Designing a minibinder against an MmcQ/YjbR family protein

The target is an MmcQ/YjbR family DNA-binding protein from Pseudomonadota.

Target sequence: MTGGGRYPPVMLTPDDVRRIALGQPEAYEADHHGMPSFRVGKKIFCTIHQDQPRAMLKLDPEDQRNLCEADPGVIEAVAGYWGANGSTFVWFEKVEAGRFADLMWMAWAQVAPKRLVALASTRIYKGG

Starting binder sequence: MSAEFEEFKEIVKRWARERKGASEKIAEELSRELDRMVRKGEDWRELTLLELPRLYYRVVRKAR

Co-folded model of the target and the binder:
């Protein structure tokens, strides 16, 4: 059998995306024009698109640029004004789960109140 | 460069090497990014786990 994968061995589903989004501190789900949206402090960091296997993540524009250049066709800016302000499509079936969780955490941190970001952050070096 | 900073860079490089699609080129470029940050006066002890993916994807861009 020659069923070589073009995607990760285990592809993310919309339910996986929901679980990862709701795993963020104080995240909650609300409807956004018929799409599931995930928010912290009333700000959206993720929506799940119903018509295609993609999510929108609100990312810092520099992070967005770096990701889009690193992973073209998998990560792309939303067209126009929204993309210029950090709205980013991620084709989650093409992204390994750990990488997608990184992206979700970055999106959450972009919009979360600073006190929550500080509480969620752990220093890398514990040196003594 | 302090012995503690060298240890810190090895921790970060190890983290980078564990990523899917990782390469030694990316790990070394991440180490150089940390050197640049410290030369600019940033306090490496204050870097958090939240910042690792951001640094990683900045560096991955350069490798593509």
């Amino acid at each position: 059998m020659t069923g070589g994968g073009r995607y990760p061995p285990v592809m993310l589903t919309p339910d996986d995306v929901r679980r990862i989004a709701l795993g963020q501190p104080e995240a909650y789900e609300a409807d956004h024009h018929g799409m599931p949206s995930f928010r912290v402090g009333k700000k959206i960091f993720c929506t799940i698109h119903q018509d295609q296997p993609r999510a929108m993540l609100k990312l810092d524009p520099e992070d967005q640029r770096n990701l889009c250049e690193a992973d073209p066709g998998v990560i792309e800016a939303v067209a126009g004004y929204w993309g210029a302000n950090g709205s980013t499509f991620v084709w989650f079936e093409k992204v390994e789960a750990g990488r997608f969780a990184d992206l979700m955490w970055m999106a959450w941190a972009q919009v979360a109140p600073k006190r929550l970001v500080a509480l969620a952050s752990t220093r890398i070096y514990k040196g003594g | 460069m302090s012995a503690e900073f060298e240890e810190f860079k090895e921790i970060v490089k190890r983290w980078a090497r564990e990523r899917k699609g990782a390469s030694e080129k990316i790990a070394e470029e991440l180490s150089r990014e940390l050197d640049r940050m410290v030369r600019k006066g940033e306090d490496w002890r204050e870097l958090t786990l939240l910042e690792l993916p951001r640094l990683y994807y900045r560096v991955v861009r350069k490798a593509r």

Every structure and outcome here reflects how a prediction model sees the interface, and none comes from an experiment.

What happens when the starting binder receives F8->W and W44->I? The pair is predicted to diminish binding sharply. Originally, F8 in the first helix rests against target I124 and Y125, and the loop residue W44 also meets that tyrosine. The mutant cannot be placed reliably, so this aromatic cluster may depend on a close fit. The starting design remains the parent sequence.

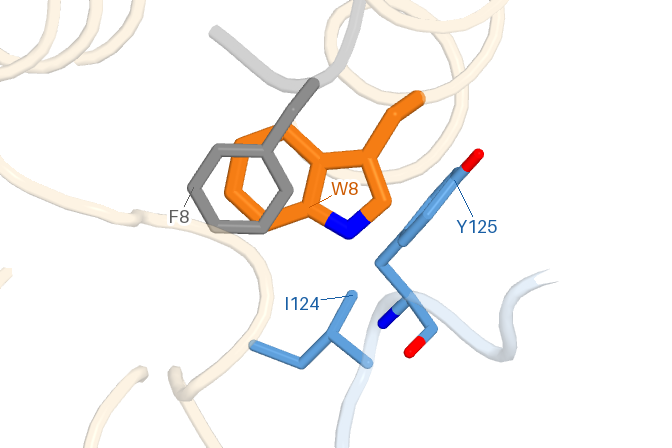
F8->W beside target I124 and Y125, with the old side chain gray, the new one orange and target residues blue. In every panel, a dashed line is a polar contact in that particular model; only those that persist from model to model count as bonds in the text.

How does the binder fare with L49->T and R61->A, both in its third helix? They are predicted to boost binding, and both enter the parent sequence. T49 keeps the backbone pairing with target T122 and trades leucine's packing for further hydrogen bonds, to target W105 and the T122 backbone. A61 still touches target N66 but loses the hydrogen bond to it and the salt bridge with target E69. Threonine's polar contacts may outweigh that loss, though neither mutation is tested alone.

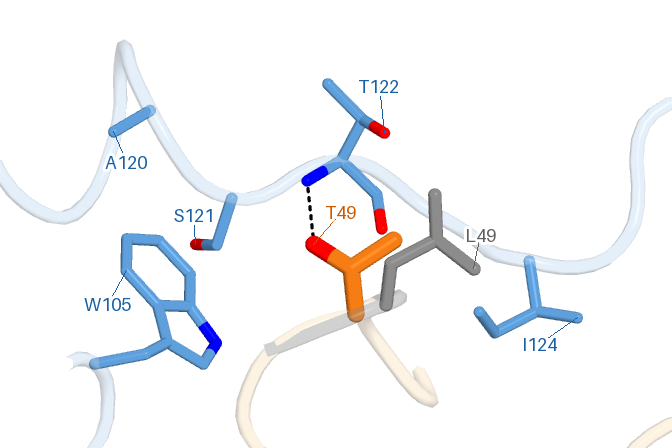
L49->T among target W105, S121, T122 and I124.

What follows from E46->R, T49->G and Y57->F? This round is predicted to be severely damaging and is discarded. No dependable bound structure emerges. Plausibly, arginine repels target R123, the salt bridge partner of binder E46, while glycine loosens the helix and phenylalanine lacks the hydroxyl for bonding to target D102.

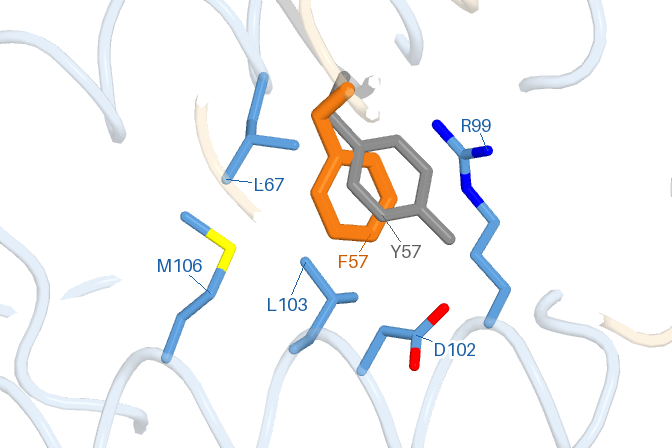
Y57->F near target L67, R99 and D102.

Do I11->R, E46->G and R64->Q change the picture? They are predicted to be tolerated without benefit, so the parent sequence stands. Binder position 11 leaves target Y125, G46 gives up the salt bridge to target R123, and Q64 touches target A70 without bonding to its backbone. New contacts elsewhere, including binder R45 against target Y125, may compensate.

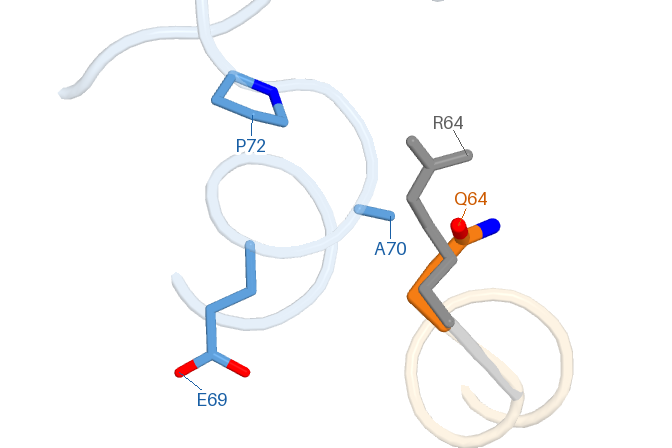
R64->Q beside target E69 and A70.

What about E46->F and L47->A, in the loop before the binder's third helix? Binding is predicted to diminish, and neither is kept. F46 lies against target R123 instead of pairing with its charge, while A47 preserves the backbone hydrogen bond to target I124. Since losing that salt bridge is tolerated in the previous round, the cost may come from the added ring or the shortened side chain at 47.

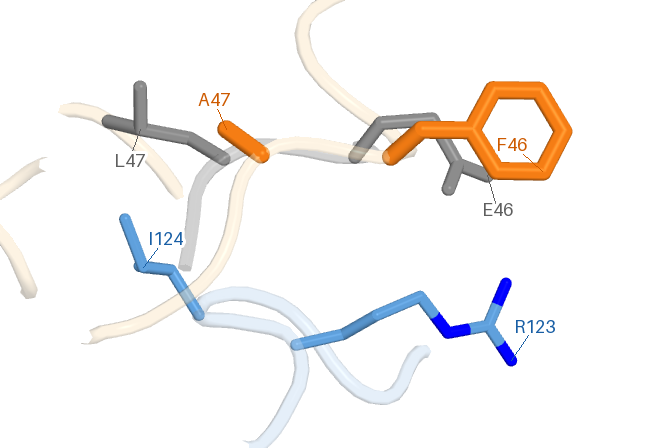
L47->A and E46->F with target R123 and I124.

Where do K20->P, P53->L and R58->K lead? The combination is predicted to be advantageous and becomes the parent sequence. Binder P53 only grazes target D102, W105 and M106, whereas L53 settles against them. P20 maintains the loop's contact with target E96, and K58 loses arginine's salt bridge to target E62. Leucine's fuller packing and greater ease in a helix offer a likely explanation, but its effect is not isolated.

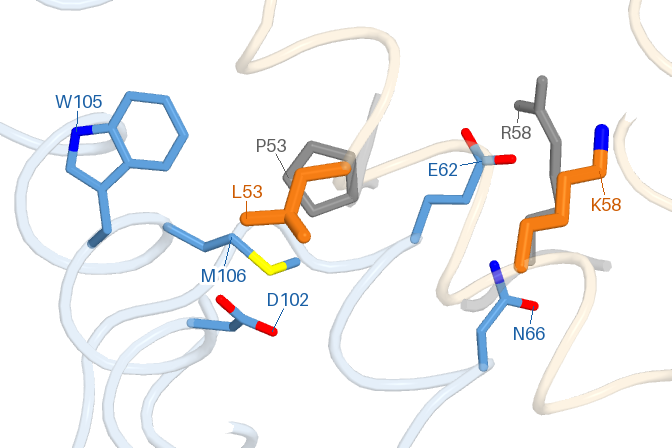
P53->L and R58->K with target E62, N66, D102, W105 and M106.

How do R14->A and L47->M affect the design? They are predicted to leave binding about level and are not adopted. Binder position 14 has no lasting target contact either way. M47 reproduces leucine's backbone bond and packing with target I124, as suits a similarly sized hydrophobic residue.

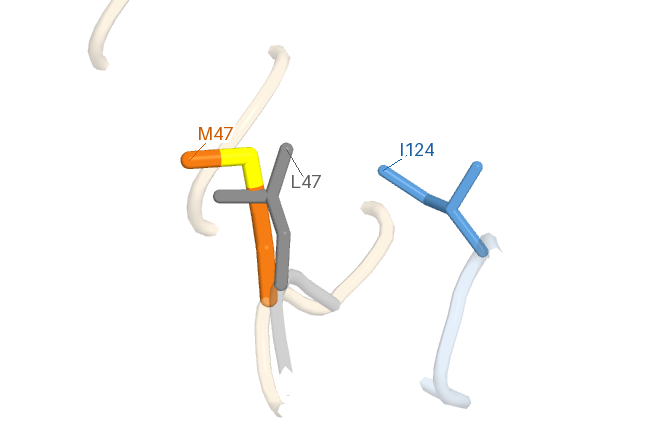
L47->M next to target I124.

What comes of P20->E, T48->D and T49->L? The set is predicted to be damaging, leaving the parent sequence in place. E20 scarcely reaches target E96, which shares its charge. D48 still bonds to target S121 but no longer nestles against it or target T122. L49 gains hydrophobic contact with target W105 and I124 yet loses a hydrogen bond to target S121, hinting that this stretch prefers small, neutral, polar residues.

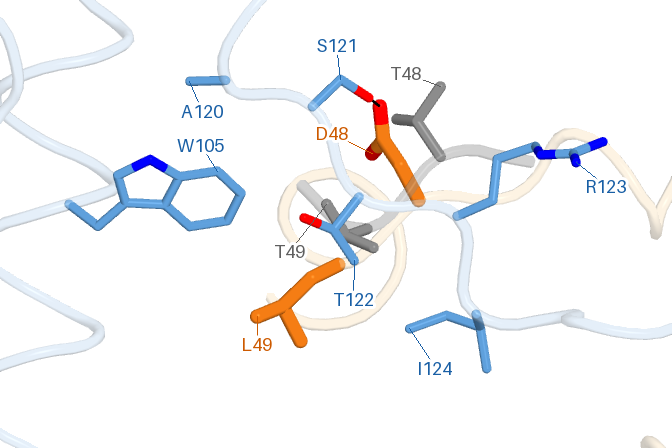
T49->L and T48->D near target W105, S121, T122 and I124.

How does the interface respond to F8->L, L50->F and K58->E? Predicted binding diminishes steeply, and the mutations are dropped. L8 keeps the same partners, as does F50 against target W105, M106 and A109, so their contacts do not explain the decline. E58 brings a negative charge close to target E62, where repulsion may contribute.

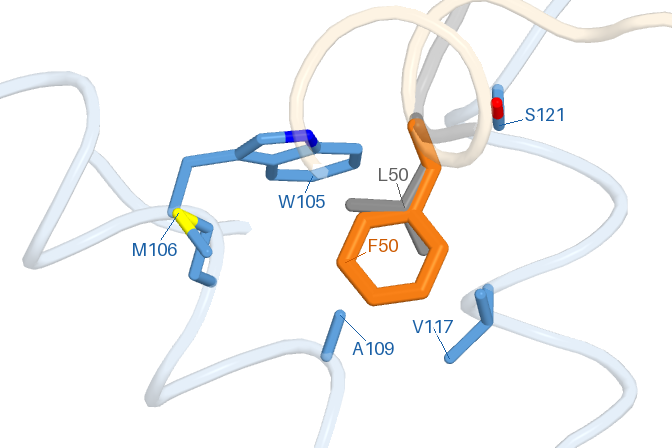
L50->F among target W105, M106 and A109.

What is the effect of R19->G, L47->M and T49->L? Together they are predicted to be highly damaging and are set aside. G19 removes the salt bridge to target D102, and L49 touches target W105 but forfeits the hydrogen bonds with target S121 and T122. M47 keeps its contacts and is tolerated earlier, making the other mutations likelier causes.

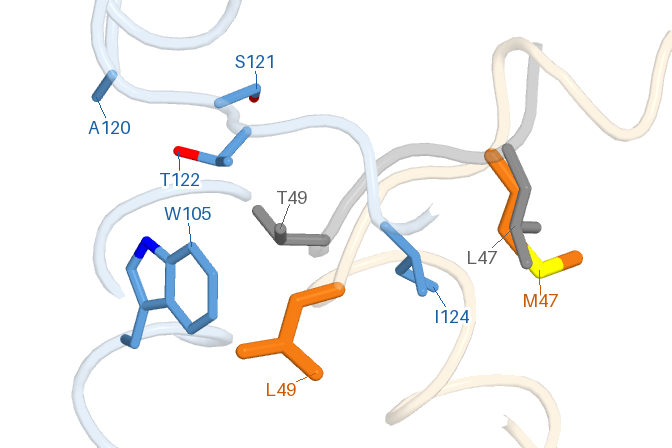
T49->L and L47->M with target W105, S121, T122 and I124.

How do T48->L, Y57->D and A61->L compare with the parent sequence? They are predicted to diminish binding greatly, so none carries forward. L48 cannot make threonine's hydrogen bond to target S121. D57 retains contact with target L67 but loses target R99 and D102, and an acid probably sits poorly near that aspartate. L61 extends to target E69 and A70 without rescuing the design.

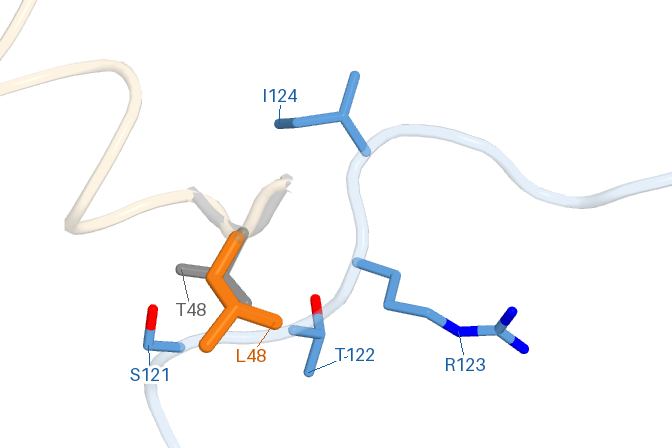
T48->L beside target S121, T122 and R123.

What do R45->M, L52->K and L53->E do? A heavily damaging effect is predicted, and the parent sequence is retained. M45 still meets target Y125. K52 still meets target I124, but now sets a charge beside a hydrophobic side chain. E53 loses target M106 and approaches the like-charged target D102. Either new charge could be costly.

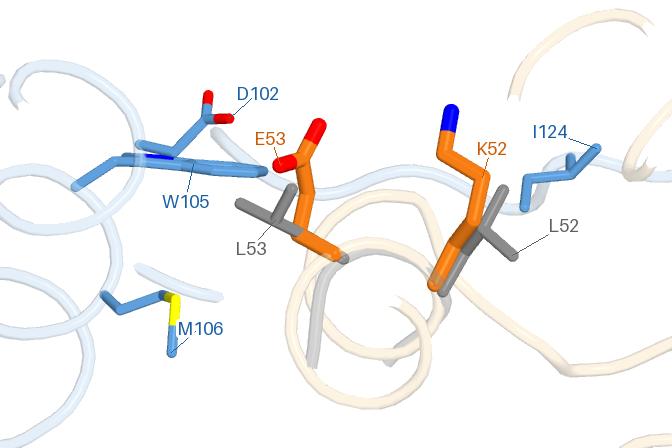
L53->E and L52->K with target D102, W105, M106 and I124.

What if the binder takes R45->W, E46->Y and A61->M? Binding is predicted to diminish markedly, and the set is rejected. W45 adds packing and a backbone hydrogen bond with target R123, while Y46 loses the salt bridge to that residue. M61 shifts from target N66 to target E69 and A70, and binder R64 stops resting against that alanine. These mixed changes do not clearly account for so large a fall.

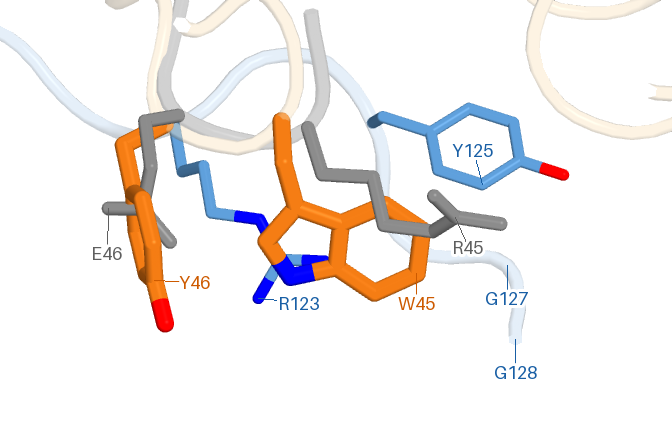
R45->W and E46->Y near target R123 and Y125.

How does a round of E46->G, L50->F and K58->H turn out? It is predicted to be strongly damaging and is not kept. G46 loses the salt bridge to target R123, and H58, like lysine, only brushes target N66. F50 retains leucine's partners, but both rounds containing it fare badly, suggesting that its ring may be too bulky for the surface around target W105.

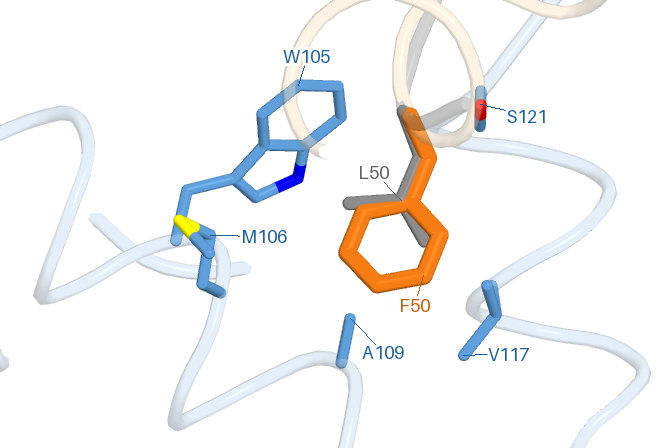
L50->F beside target W105, M106, A109 and S121.

What results from R19->K, T49->L and L53->R? These are predicted to diminish binding substantially, so the parent sequence stays. K19 preserves the salt bridge to target D102, and L49 again lacks the bond to target S121. R53 forms its own salt bridge with target D102 but loses target M106. Charge pairing may be a poor substitute for leucine's hydrophobic fit, although L49 could share the blame.

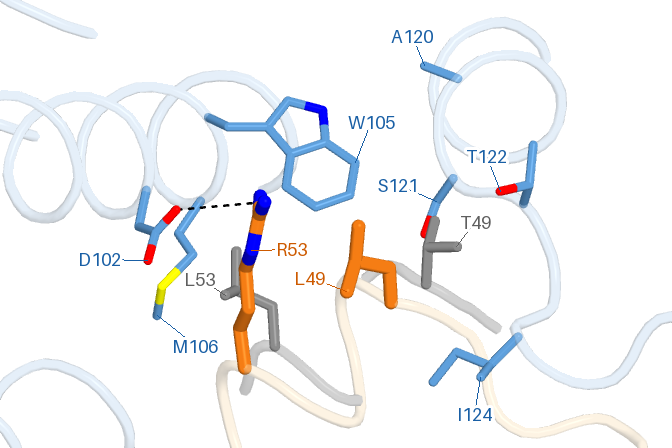
T49->L and L53->R with target D102, W105, M106 and S121.

Does pairing E29->R with L47->M make a difference? The pair is predicted to be neutral and is not carried forward. Position 29, in the binder's second helix, makes no persistent contact before or after, and M47 once more holds target I124 as leucine does.

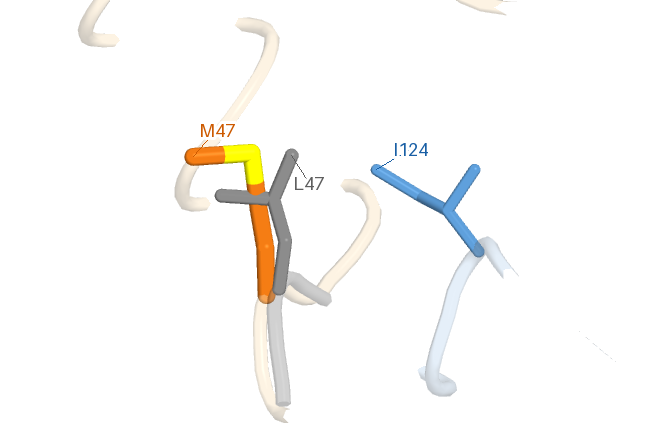
L47->M against target I124.

What happens with I11->E, R19->K and A61->R? They are predicted to boost binding, and all are adopted. E11 only skims target I124, and K19 maintains the salt bridge with target D102. The restored R61 regains its hydrogen bond to target N66 and its salt bridge with target E69. That is the most visible explanation, though the round does not separate the mutations.

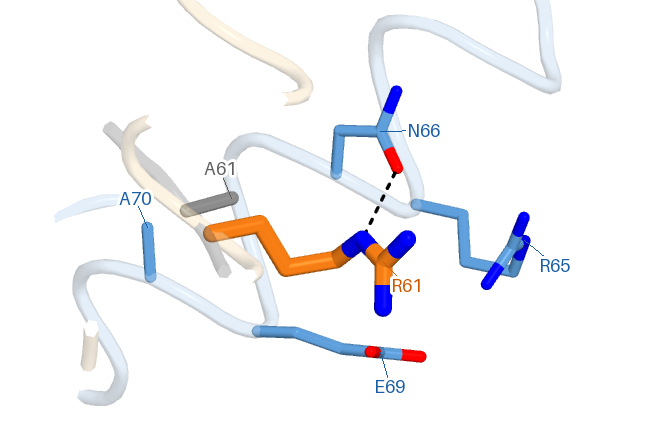
A61->R among target R65, N66, E69 and A70.

This last design is the best overall and is predicted to bind far better than the start. It carries I11->E, R19->K, K20->P, L49->T, P53->L and R58->K, with position 61 back to arginine.

Final binder sequence: MSAEFEEFKEEVKRWAREKPGASEKIAEELSRELDRMVRKGEDWRELTTLELLRLYYKVVRKAR

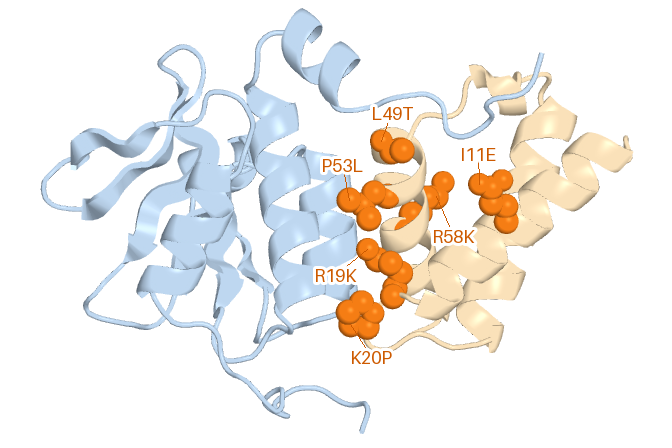
The final complex, with the target pale blue, the binder pale orange and side chains that differ from the start as orange spheres.

The predictions favor a binder that pairs backbone to backbone with target I124 and T122 through positions 47 and 49. Leucine or methionine suits 47, and small, polar threonine suits 48 and 49. Around them, binder F8, W44 and L52 supply aromatic and aliphatic cover for target I124 and Y125.

Along the third helix, the favored designs place leucines at 50 and 53 against target W105 and M106, and a tyrosine at 57 that both packs and bonds to target D102. Positive side chains meet the surrounding acids: lysine or arginine at 19 for target D102, R61 for target E69, and R54, never varied, for target D60 and D63. Binder E46 pairs with target R123, though one variant tolerates its loss.

Because mutations always come in groups, these preferences are inferences. The predictions argue against charges at binder positions 52 and 53, acids at 57 and 58, phenylalanine at 50, a return to leucine at 49, and reshaping F8 and W44 together.